# An antibody Fv against a DUF4258 domain-containing protein

A tyrosine on one strand of this DUF4258 domain-containing protein lay at the heart of the site, between a partly acidic helix and charged loops, where the starting antibody's CDR-H3 met it.

Target sequence: MSGKDHVWLDDIIEAIQGGGVRITDHAYEEANADRLKFDEIYFSALLGEVIEEYQDDSPYPSVLIFGQTFGGDPIHSVWAYNETNRWAVLITVYRPDPNLWIGCKVRKR

Starting Fv: VH: QVQLVQSGAEVKKPGASVKVSCKASGYNFSIHEIHWVRQAPGQGLEWMGYINPYDGGTEYNQKFKDRVTMTRDTSTSTVYMELSSLRSEDTAVYYCARERKGEYSIDYWGQGTLVTVSS VL: DVVMTQSPLSLPVTLGQPASISCRSSQSLLTSNGNNSLHWFQQRPGQSPRRLIYKGSNRSSGVPDRFSGSGSGTDFTLKISRVEAEDVGVYYCSQRYETPITFGGGTKVEIK

Co-folded model of the target and the binder:
Amino acid sequence: MSGKDHVWLDDIIEAIQGGGVRITDHAYEEANADRLKFDEIYFSALLGEVIEEYQDDSPYPSVLIFGQTFGGDPIHSVWAYNETNRWAVLITVYRPDPNLWIGCKVRKR
Amino acid sequence: QVQLVQSGAEVKKPGASVKVSCKASGYNFSIHEIHWVRQAPGQGLEWMGYINPYDGGTEYNQKFKDRVTMTRDTSTSTVYMELSSLRSEDTAVYYCARERKGEYSIDYWGQGTLVTVSS
Amino acid sequence: DVVMTQSPLSLPVTLGQPASISCRSSQSLLTSNGNNSLHWFQQRPGQSPRRLIYKGSNRSSGVPDRFSGSGSGTDFTLKISRVEAEDVGVYYCSQRYETPITFGGGTKVEIK
């Protein structure tokens, strides 16, 4: 394996498209709490934009992706990437709170 | 399993400062915000502020803004809260607490650190 | 600041009987994303708080199903369907709709 230092959206997209996805128990619970279906979560990530990067985290670096439901509603999802098995891991997913985010992309201060 | 382990109890004199540490483990440190909440003896809960470990950004309760500083060290997964110009009414148990991203709710609390301010 | 008002302040209960705690906010906690920014915590004697319910009605992992949350907007309720001895403690509601984060004054549940 060559020594790339970053997790790129392309790696996560490729893993999702290839079916190499693990959904954490917490992400499953959060999807239910926010009334999100997994096909919309995948759709939002596949067409999404990375808005924050958590590259120093263990066990794996992760990214926050901004995307949308089929109906255009904003979704935030946090994905890790396991380079060893080339799987994407859904860490968390939610509908962003407009009181805490500007345009669903920038944290309010 | 998520753990927030805080530094031990402290006794301080009025006018001094205290710095409490909170070491996080069992989760991705940068994803979730850390809040500080205190509880005076026999009293309810009072929010002091939070720090975003991703960028070090903070927001403080206006009551404490001139006396409180929150910092983080990503290499050790540790956050710190420093409260200066201590008064006897600052005697309390100080909790660090994680807010799980997307839930917008504190989900795990540290064990608490008793800070006693007495002359 | 959002004011959180709990009632009752003290709630003596008989083991095995239901308990109900009310929380009222000074403004609606319902956001445009459809979530209520209202959460419930339990503090057993001598312990740190622990979360029971988030976003009005979602039970946290590991919390017994005898605990339930309901309500929306400004009026919320925490129910314990059958009180057990381990449920003794102080219960707090909290809002995260805006900063400063504010808590209710607490409801002390004790066995009579």

All structures and binding effects here are computed estimates that only experiments could confirm. Numbering is sequential along each chain rather than following an antibody scheme. Each mutant was built on and compared with the incumbent, the best design up to that point.

## 1. Heavy-chain N52->D and K101->L

This mutant was predicted to bind more avidly than the starting design and became the incumbent. In CDR-H2, D52 turned a marginal contact into salt bridges with target R107 and R109. In CDR-H3, L101 kept contact with target Y94 but gave up lysine's contacts with L64, V78 and T92. Heavy-chain R100 also lost its bridge to target E30. Adding an acid and removing a lysine near target R107 probably outweighed these losses, though neither substitution was tested alone.

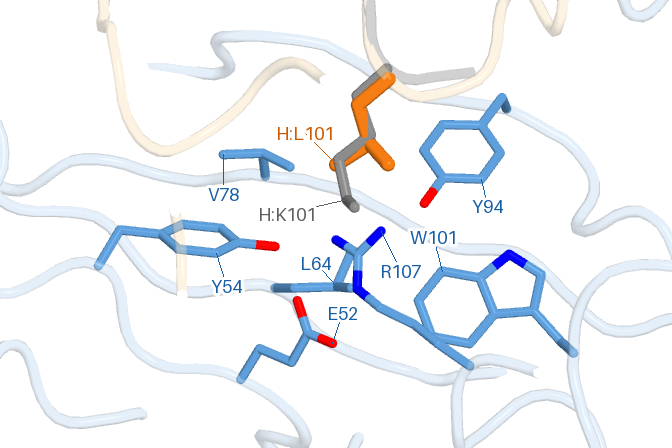
Heavy-chain K101->L near target V78, Y94 and R107, with the old side chain gray, the new one orange and target residues blue. These views use one predicted model apiece and draw its polar contacts as dashes; the description keeps to bonds found in a majority of the models.

## 2. Heavy-chain Y104->I and light-chain S32->R

With these substitutions, predicted binding was greatly reduced. Isoleucine still reached target D97 and L100 but lost tyrosine's contact with Y94 and its hydrogen bond to the D97 backbone. Light-chain R32 settled against target P98, while its CDR-L1 neighbours N33 and N35 lost hydrogen bonds to target R35. Either loop could have been responsible.

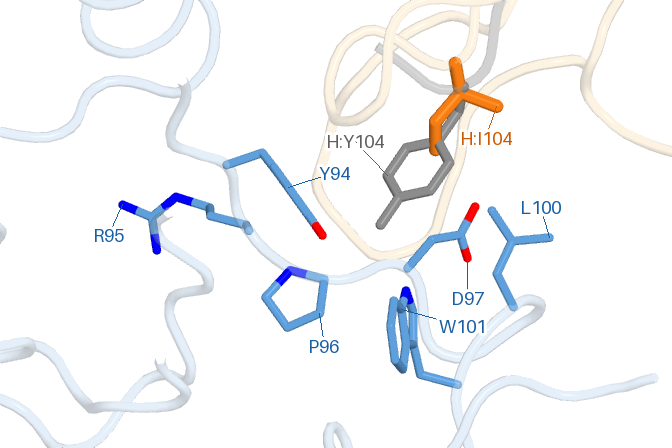
Heavy-chain Y104->I beside target Y94, D97 and L100.

## 3. Heavy-chain T58->Y and E59->D

The computed verdict was inconsequential, and the incumbent stayed. Both CDR-H2 positions had only brushed target R109; Y58 did no more, and the shorter D59 fell out of reach. Heavy-chain E33 lost its salt bridge to target R107 at no evident cost.

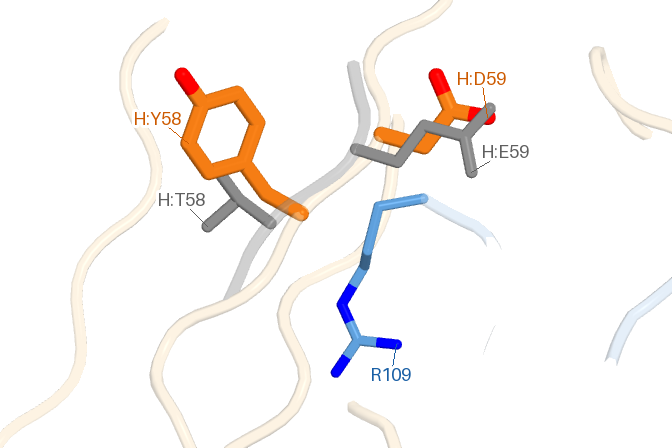
Heavy-chain T58->Y and E59->D near target R109.

## 4. Light-chain T31->D and Y97->T

The modelled grip on the target was far worse. D31 put a negative charge beside target D97, and threonine in CDR-L3 lost the tyrosine's contact with target N99. Repulsion and lost packing may both have contributed.

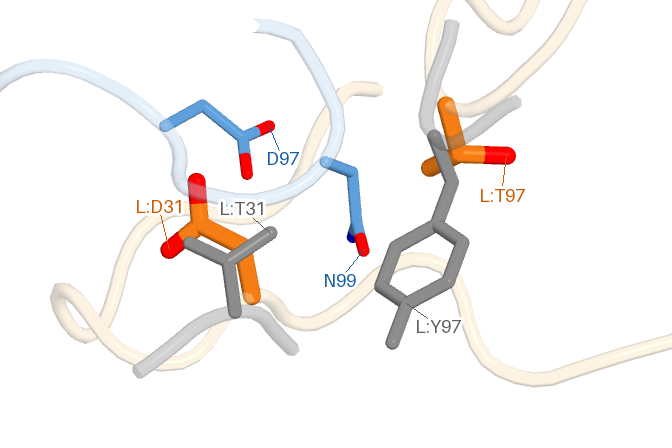
Light-chain Y97->T and T31->D near target D97 and N99.

## 5. Heavy-chain G57->D and L101->H, light-chain Y97->L and T99->A

This mutant was expected to bind far less avidly than the incumbent. It could not be placed reliably on the target, so its contacts offered no explanation. Heavy-chain L101 had rested on target Y94 and light-chain Y97 on N99, whereas the other positions had been peripheral.

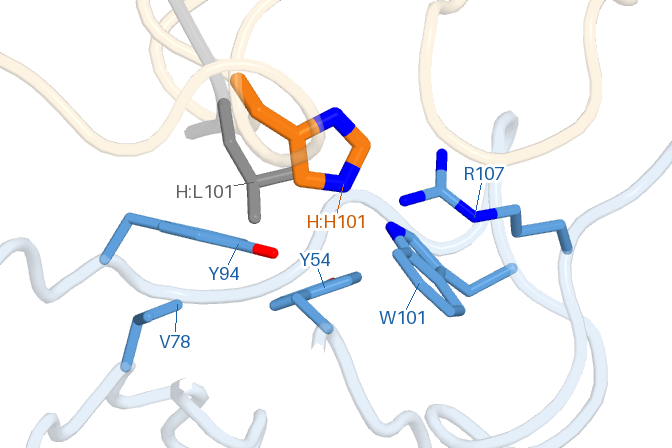
Heavy-chain L101->H near target V78, Y94 and R107.

## 6. Heavy-chain F29->E and S30->Q

Predicted binding was maintained, leaving the incumbent in place. Q30 traded serine's hydrogen bonds to target D57 for one to the Q55 backbone and contact with target Y54, apparently an even exchange for CDR-H1. Position 29 remained marginal, and the bridge from heavy-chain E33 to target R107 again disappeared.

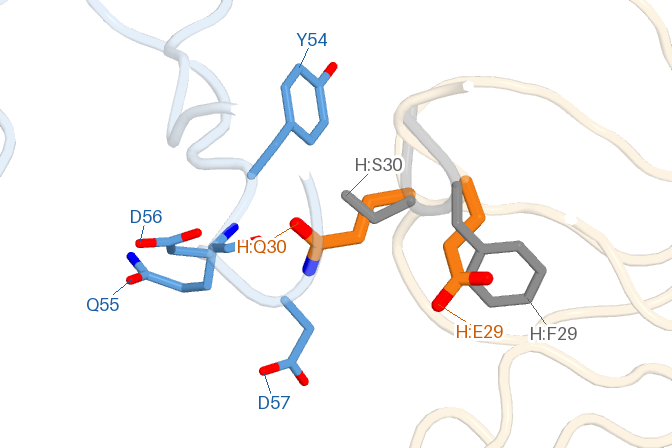
Heavy-chain S30->Q and F29->E beside target Y54, Q55 and D57.

## 7. Heavy-chain F29->Y and light-chain N35->H

The computed verdict was detrimental. Y29 grazed target D57, just as phenylalanine had. H35 lost asparagine's hydrogen bonds to target D34 and R35, the likelier cause: a small amide that both donates and accepts seemed well matched to that acid and base.

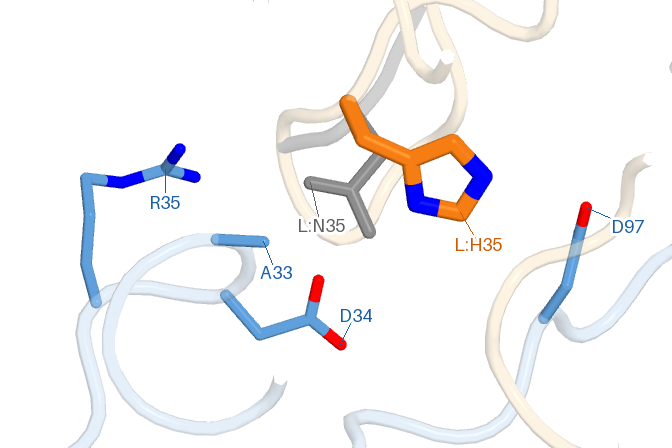
Light-chain N35->H beside target D34 and R35.

## 8. Light-chain G34->E and R96->H

This binder was predicted to grip the target worse. E34 made no salt bridge with nearby target R35. Histidine largely lost the contact with target L100 that the longer arginine had made, and heavy-chain Y104 slipped off target Y94, suggesting looser packing in this region.

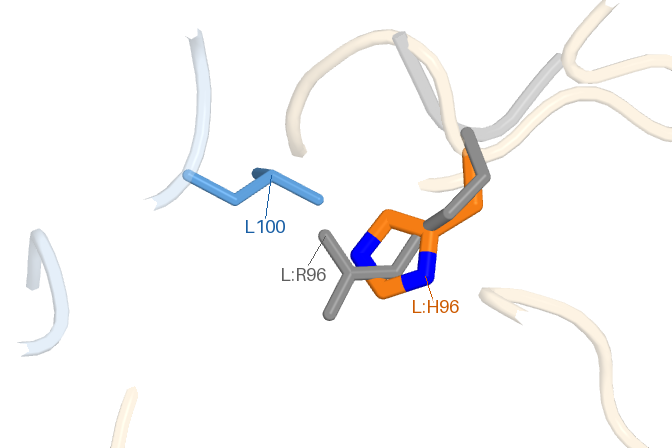
Light-chain R96->H beside target L100.

## 9. Heavy-chain E33->D, R100->Y and E103->Q, light-chain T99->S

This mutant was expected to bind more avidly and took over as incumbent. Y100 kept arginine's hydrogen bond and packing with target H26 and also reached T92. Q103 replaced a like-charge clash with target E30 by a hydrogen bond. These CDR-H3 changes plausibly suited the helix, although neither was isolated.

D33 gave up the bridge to target R107, and light-chain S99 stayed clear of the target. Elsewhere, heavy-chain Y54 bonded to the target E53 backbone and light-chain Y54 met E30, while light-chain Y97 eased away from N99.

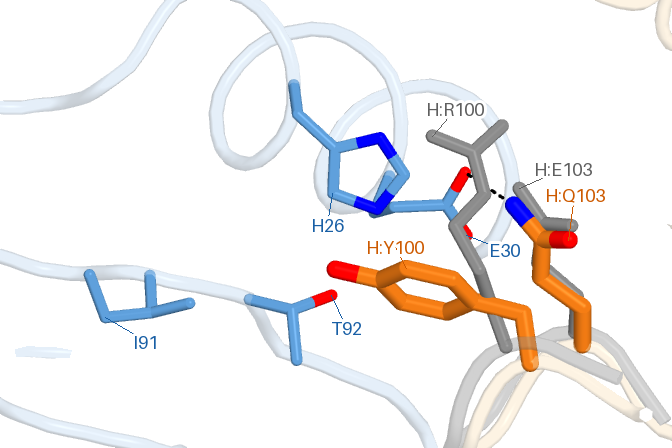
Heavy-chain R100->Y and E103->Q beside target H26, E30 and T92.

## 10. Light-chain N35->R and Y97->T

With these applied, modelled binding fell sharply. Arginine reached the target A33 backbone but forfeited asparagine's hydrogen bonds and brought positive charge against target R35, a probable penalty. Position 97 only skimmed target N99 before and after, so its contacts left its share unexplained.

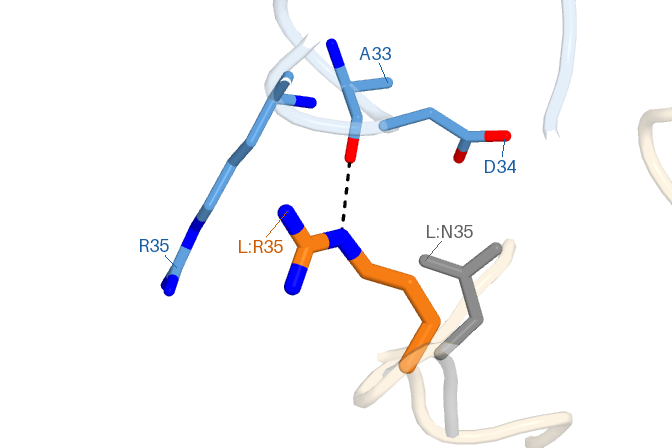
Light-chain N35->R beside target A33, D34 and R35.

## 11. Heavy-chain Y100->I and L101->E, light-chain R96->I and Y97->Q

The computed verdict was strongly detrimental, and no dependable complex emerged. Isoleucine could not supply Y100's hydrogen bond to target H26, and glutamate put charge where leucine had met target Y94. With CDR-L3 also altered, the cause remained unresolved.

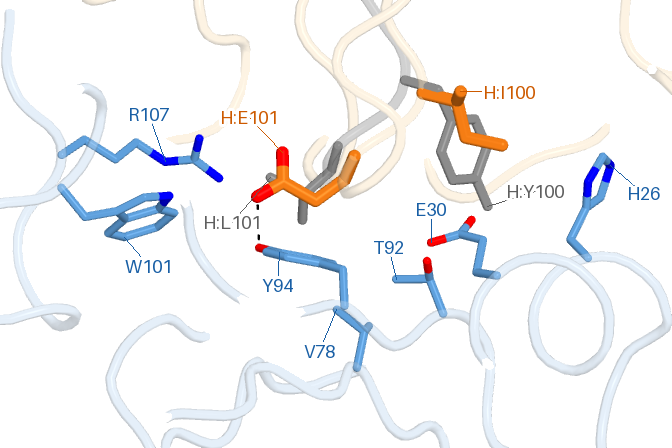
Heavy-chain L101->E and Y100->I near target H26, T92 and Y94.

## 12. Heavy-chain G102->Q and light-chain R96->P

The predicted grip was much worse. Q102 gained contact with target Y94, but its neighbours Q103 and Y104 lost hydrogen bonds to target E30 and D97. Proline abandoned target L100. Replacing glycine or introducing proline can reshape a loop, which may have outweighed new CDR-H1 bonds to target D57 and S62.

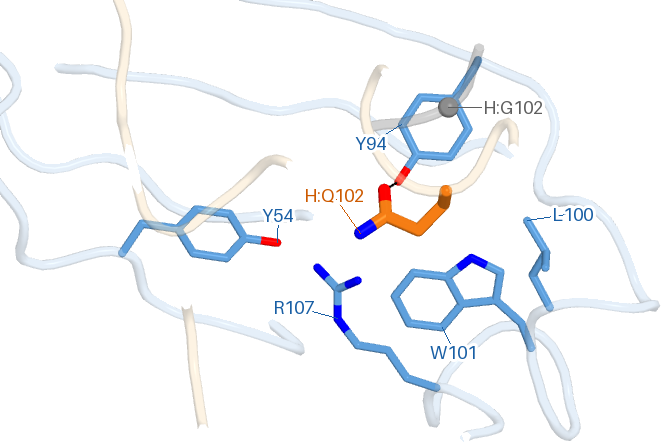
Heavy-chain G102->Q near target Y94, L100 and W101.

## 13. Heavy-chain Y54->F and light-chain T31->N

This mutant was expected to bind about as well as the incumbent, which was retained. Phenylalanine still lay against target E52 and Y54 but lost the hydrogen bond to the E53 backbone. N31 gained one to target D97. The effects may have cancelled, or both may have been small.

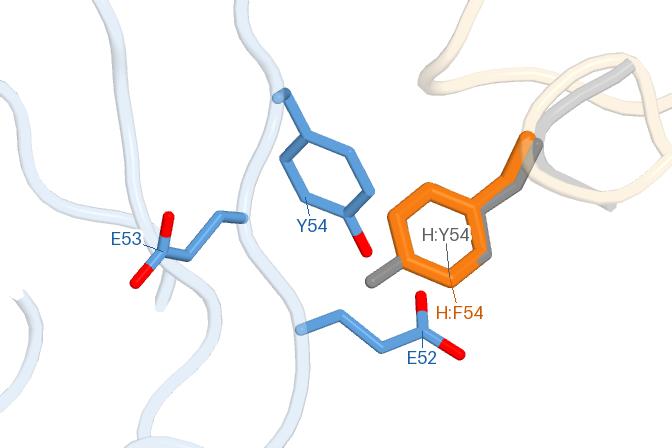
Heavy-chain Y54->F beside target E52, E53 and Y54.

## 14. Heavy-chain N28->T, Y54->R, Y100->H and L101->I

Predicted binding held steady, and the incumbent remained. R54 formed a salt bridge with target E52 but sat near R107 and R109, perhaps offsetting the gain. H100 kept target T92 and bonded to E30 instead of H26, while light-chain Y54 lost E30. I101 preserved contact with target Y94, and T28 moved from target D57 to D56 and the S58 backbone.

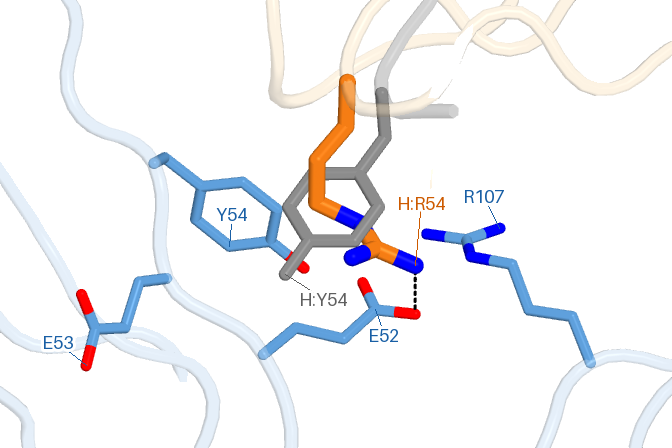
Heavy-chain Y54->R near target E52, Y54 and R107.

## 15. Heavy-chain D52->E and L101->F, light-chain S32->Y and N35->W

The computed verdict was severely detrimental, with the binding arrangement too uncertain to interpret. Every substitution enlarged a side chain, including those facing target R107, Y94 and D34. Crowding was possible but unproven.

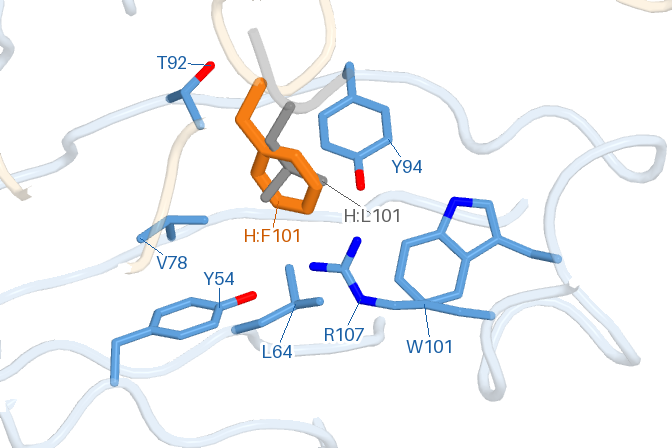
Heavy-chain L101->F near target L64, V78 and Y94.

## 16. Heavy-chain N28->G and I31->R

This binder was predicted to grip better and became the incumbent. R31 kept isoleucine's contact with target Y54, extended to V78 and formed a salt bridge with D57. Its long stem and charged tip appeared to suit this mixed surface. G28 relinquished close contact with target D57, and heavy-chain F29 and S30 now bonded to D56. Glycine may have permitted that shift, so the credit belonged to the pair.

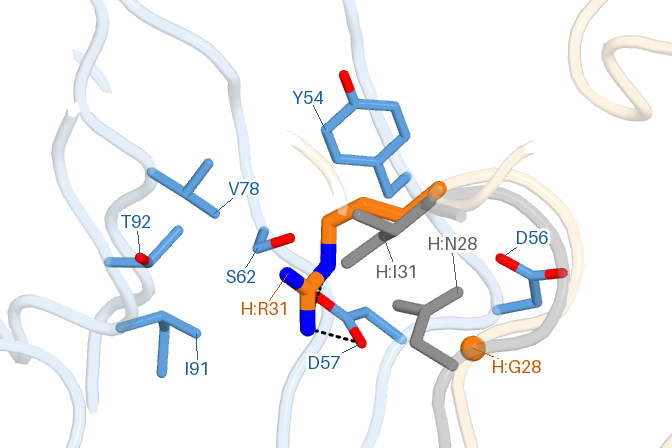
Heavy-chain I31->R and N28->G near target Y54, D56, D57 and V78.

## 17. Heavy-chain S30->H, D55->W and Q103->Y, light-chain Y54->K

This mutant was expected to bind far less avidly. H30 kept the bonds to target D56, and light-chain K54, in the framework, gained a salt bridge to target E30. Y103 moved its hydrogen bond from target E30 to H26. W55 exchanged a bridge to target R109 for a hydrogen bond to E52, and heavy-chain D52 lost packing against target R107. Disturbing the arginine patch may have hurt, but heavy-chain D33 and Y50 picked up R109, so the contacts did not fully explain the drop.

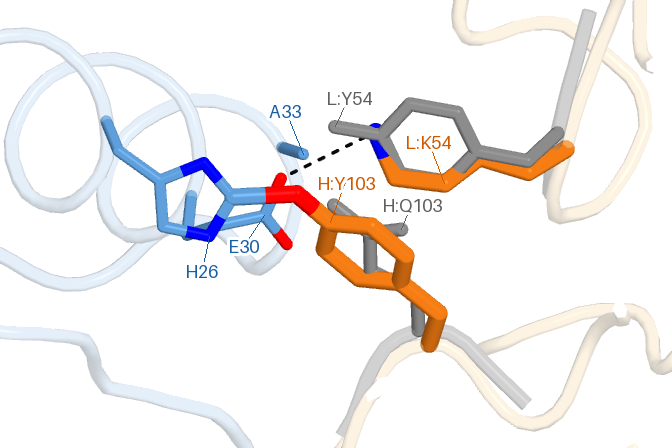
Heavy-chain Q103->Y and light-chain Y54->K near target H26, E30 and A33.

## What the target wants from a binder

Mutant 16 was the best overall, with a confidently modelled interface and far better predicted binding than the start. It carried heavy-chain N28->G, I31->R, E33->D, N52->D, R100->Y, K101->L and E103->Q, plus light-chain T99->S.

Final Fv: VH: QVQLVQSGAEVKKPGASVKVSCKASGYGFSRHDIHWVRQAPGQGLEWMGYIDPYDGGTEYNQKFKDRVTMTRDTSTSTVYMELSSLRSEDTAVYYCAREYLGQYSIDYWGQGTLVTVSS VL: DVVMTQSPLSLPVTLGQPASISCRSSQSLLTSNGNNSLHWFQQRPGQSPRRLIYKGSNRSSGVPDRFSGSGSGTDFTLKISRVEAEDVGVYYCSQRYESPITFGGGTKVEIK

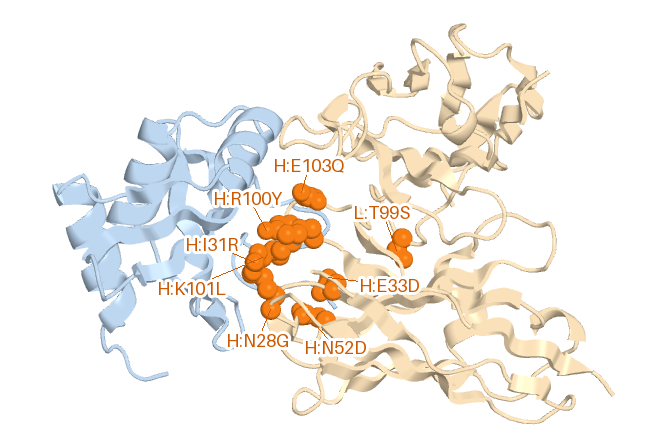
The final complex, with the target pale blue, the binder pale orange and side chains that differ from the start as orange spheres.

On the heavy chain, the predictions favored aspartates at 52 and 55 facing target R107 and R109, and arginine at 31, alongside G28, facing target D57. In CDR-H3 they favored a hydrogen-bonding ring at 100 near the target helix, an aliphatic residue at 101 against Y94, glycine at 102, a neutral amide at 103 for E30, and tyrosine at 104 spanning Y94, D97 and L100.

On the light chain, they favored keeping N33 and N35 for hydrogen bonds around target D34, R35 and R95, with Y54 and K55 against the helix. Every mutant that replaced light-chain N35, R96 or Y97 was predicted to bind worse, though always with other substitutions present.

The predictions argued against acids beside target E30 or D97, a base beside target R35, and enlarging several interface side chains together. A new salt bridge was no guarantee of improvement when neighbouring charges or existing contacts were disturbed.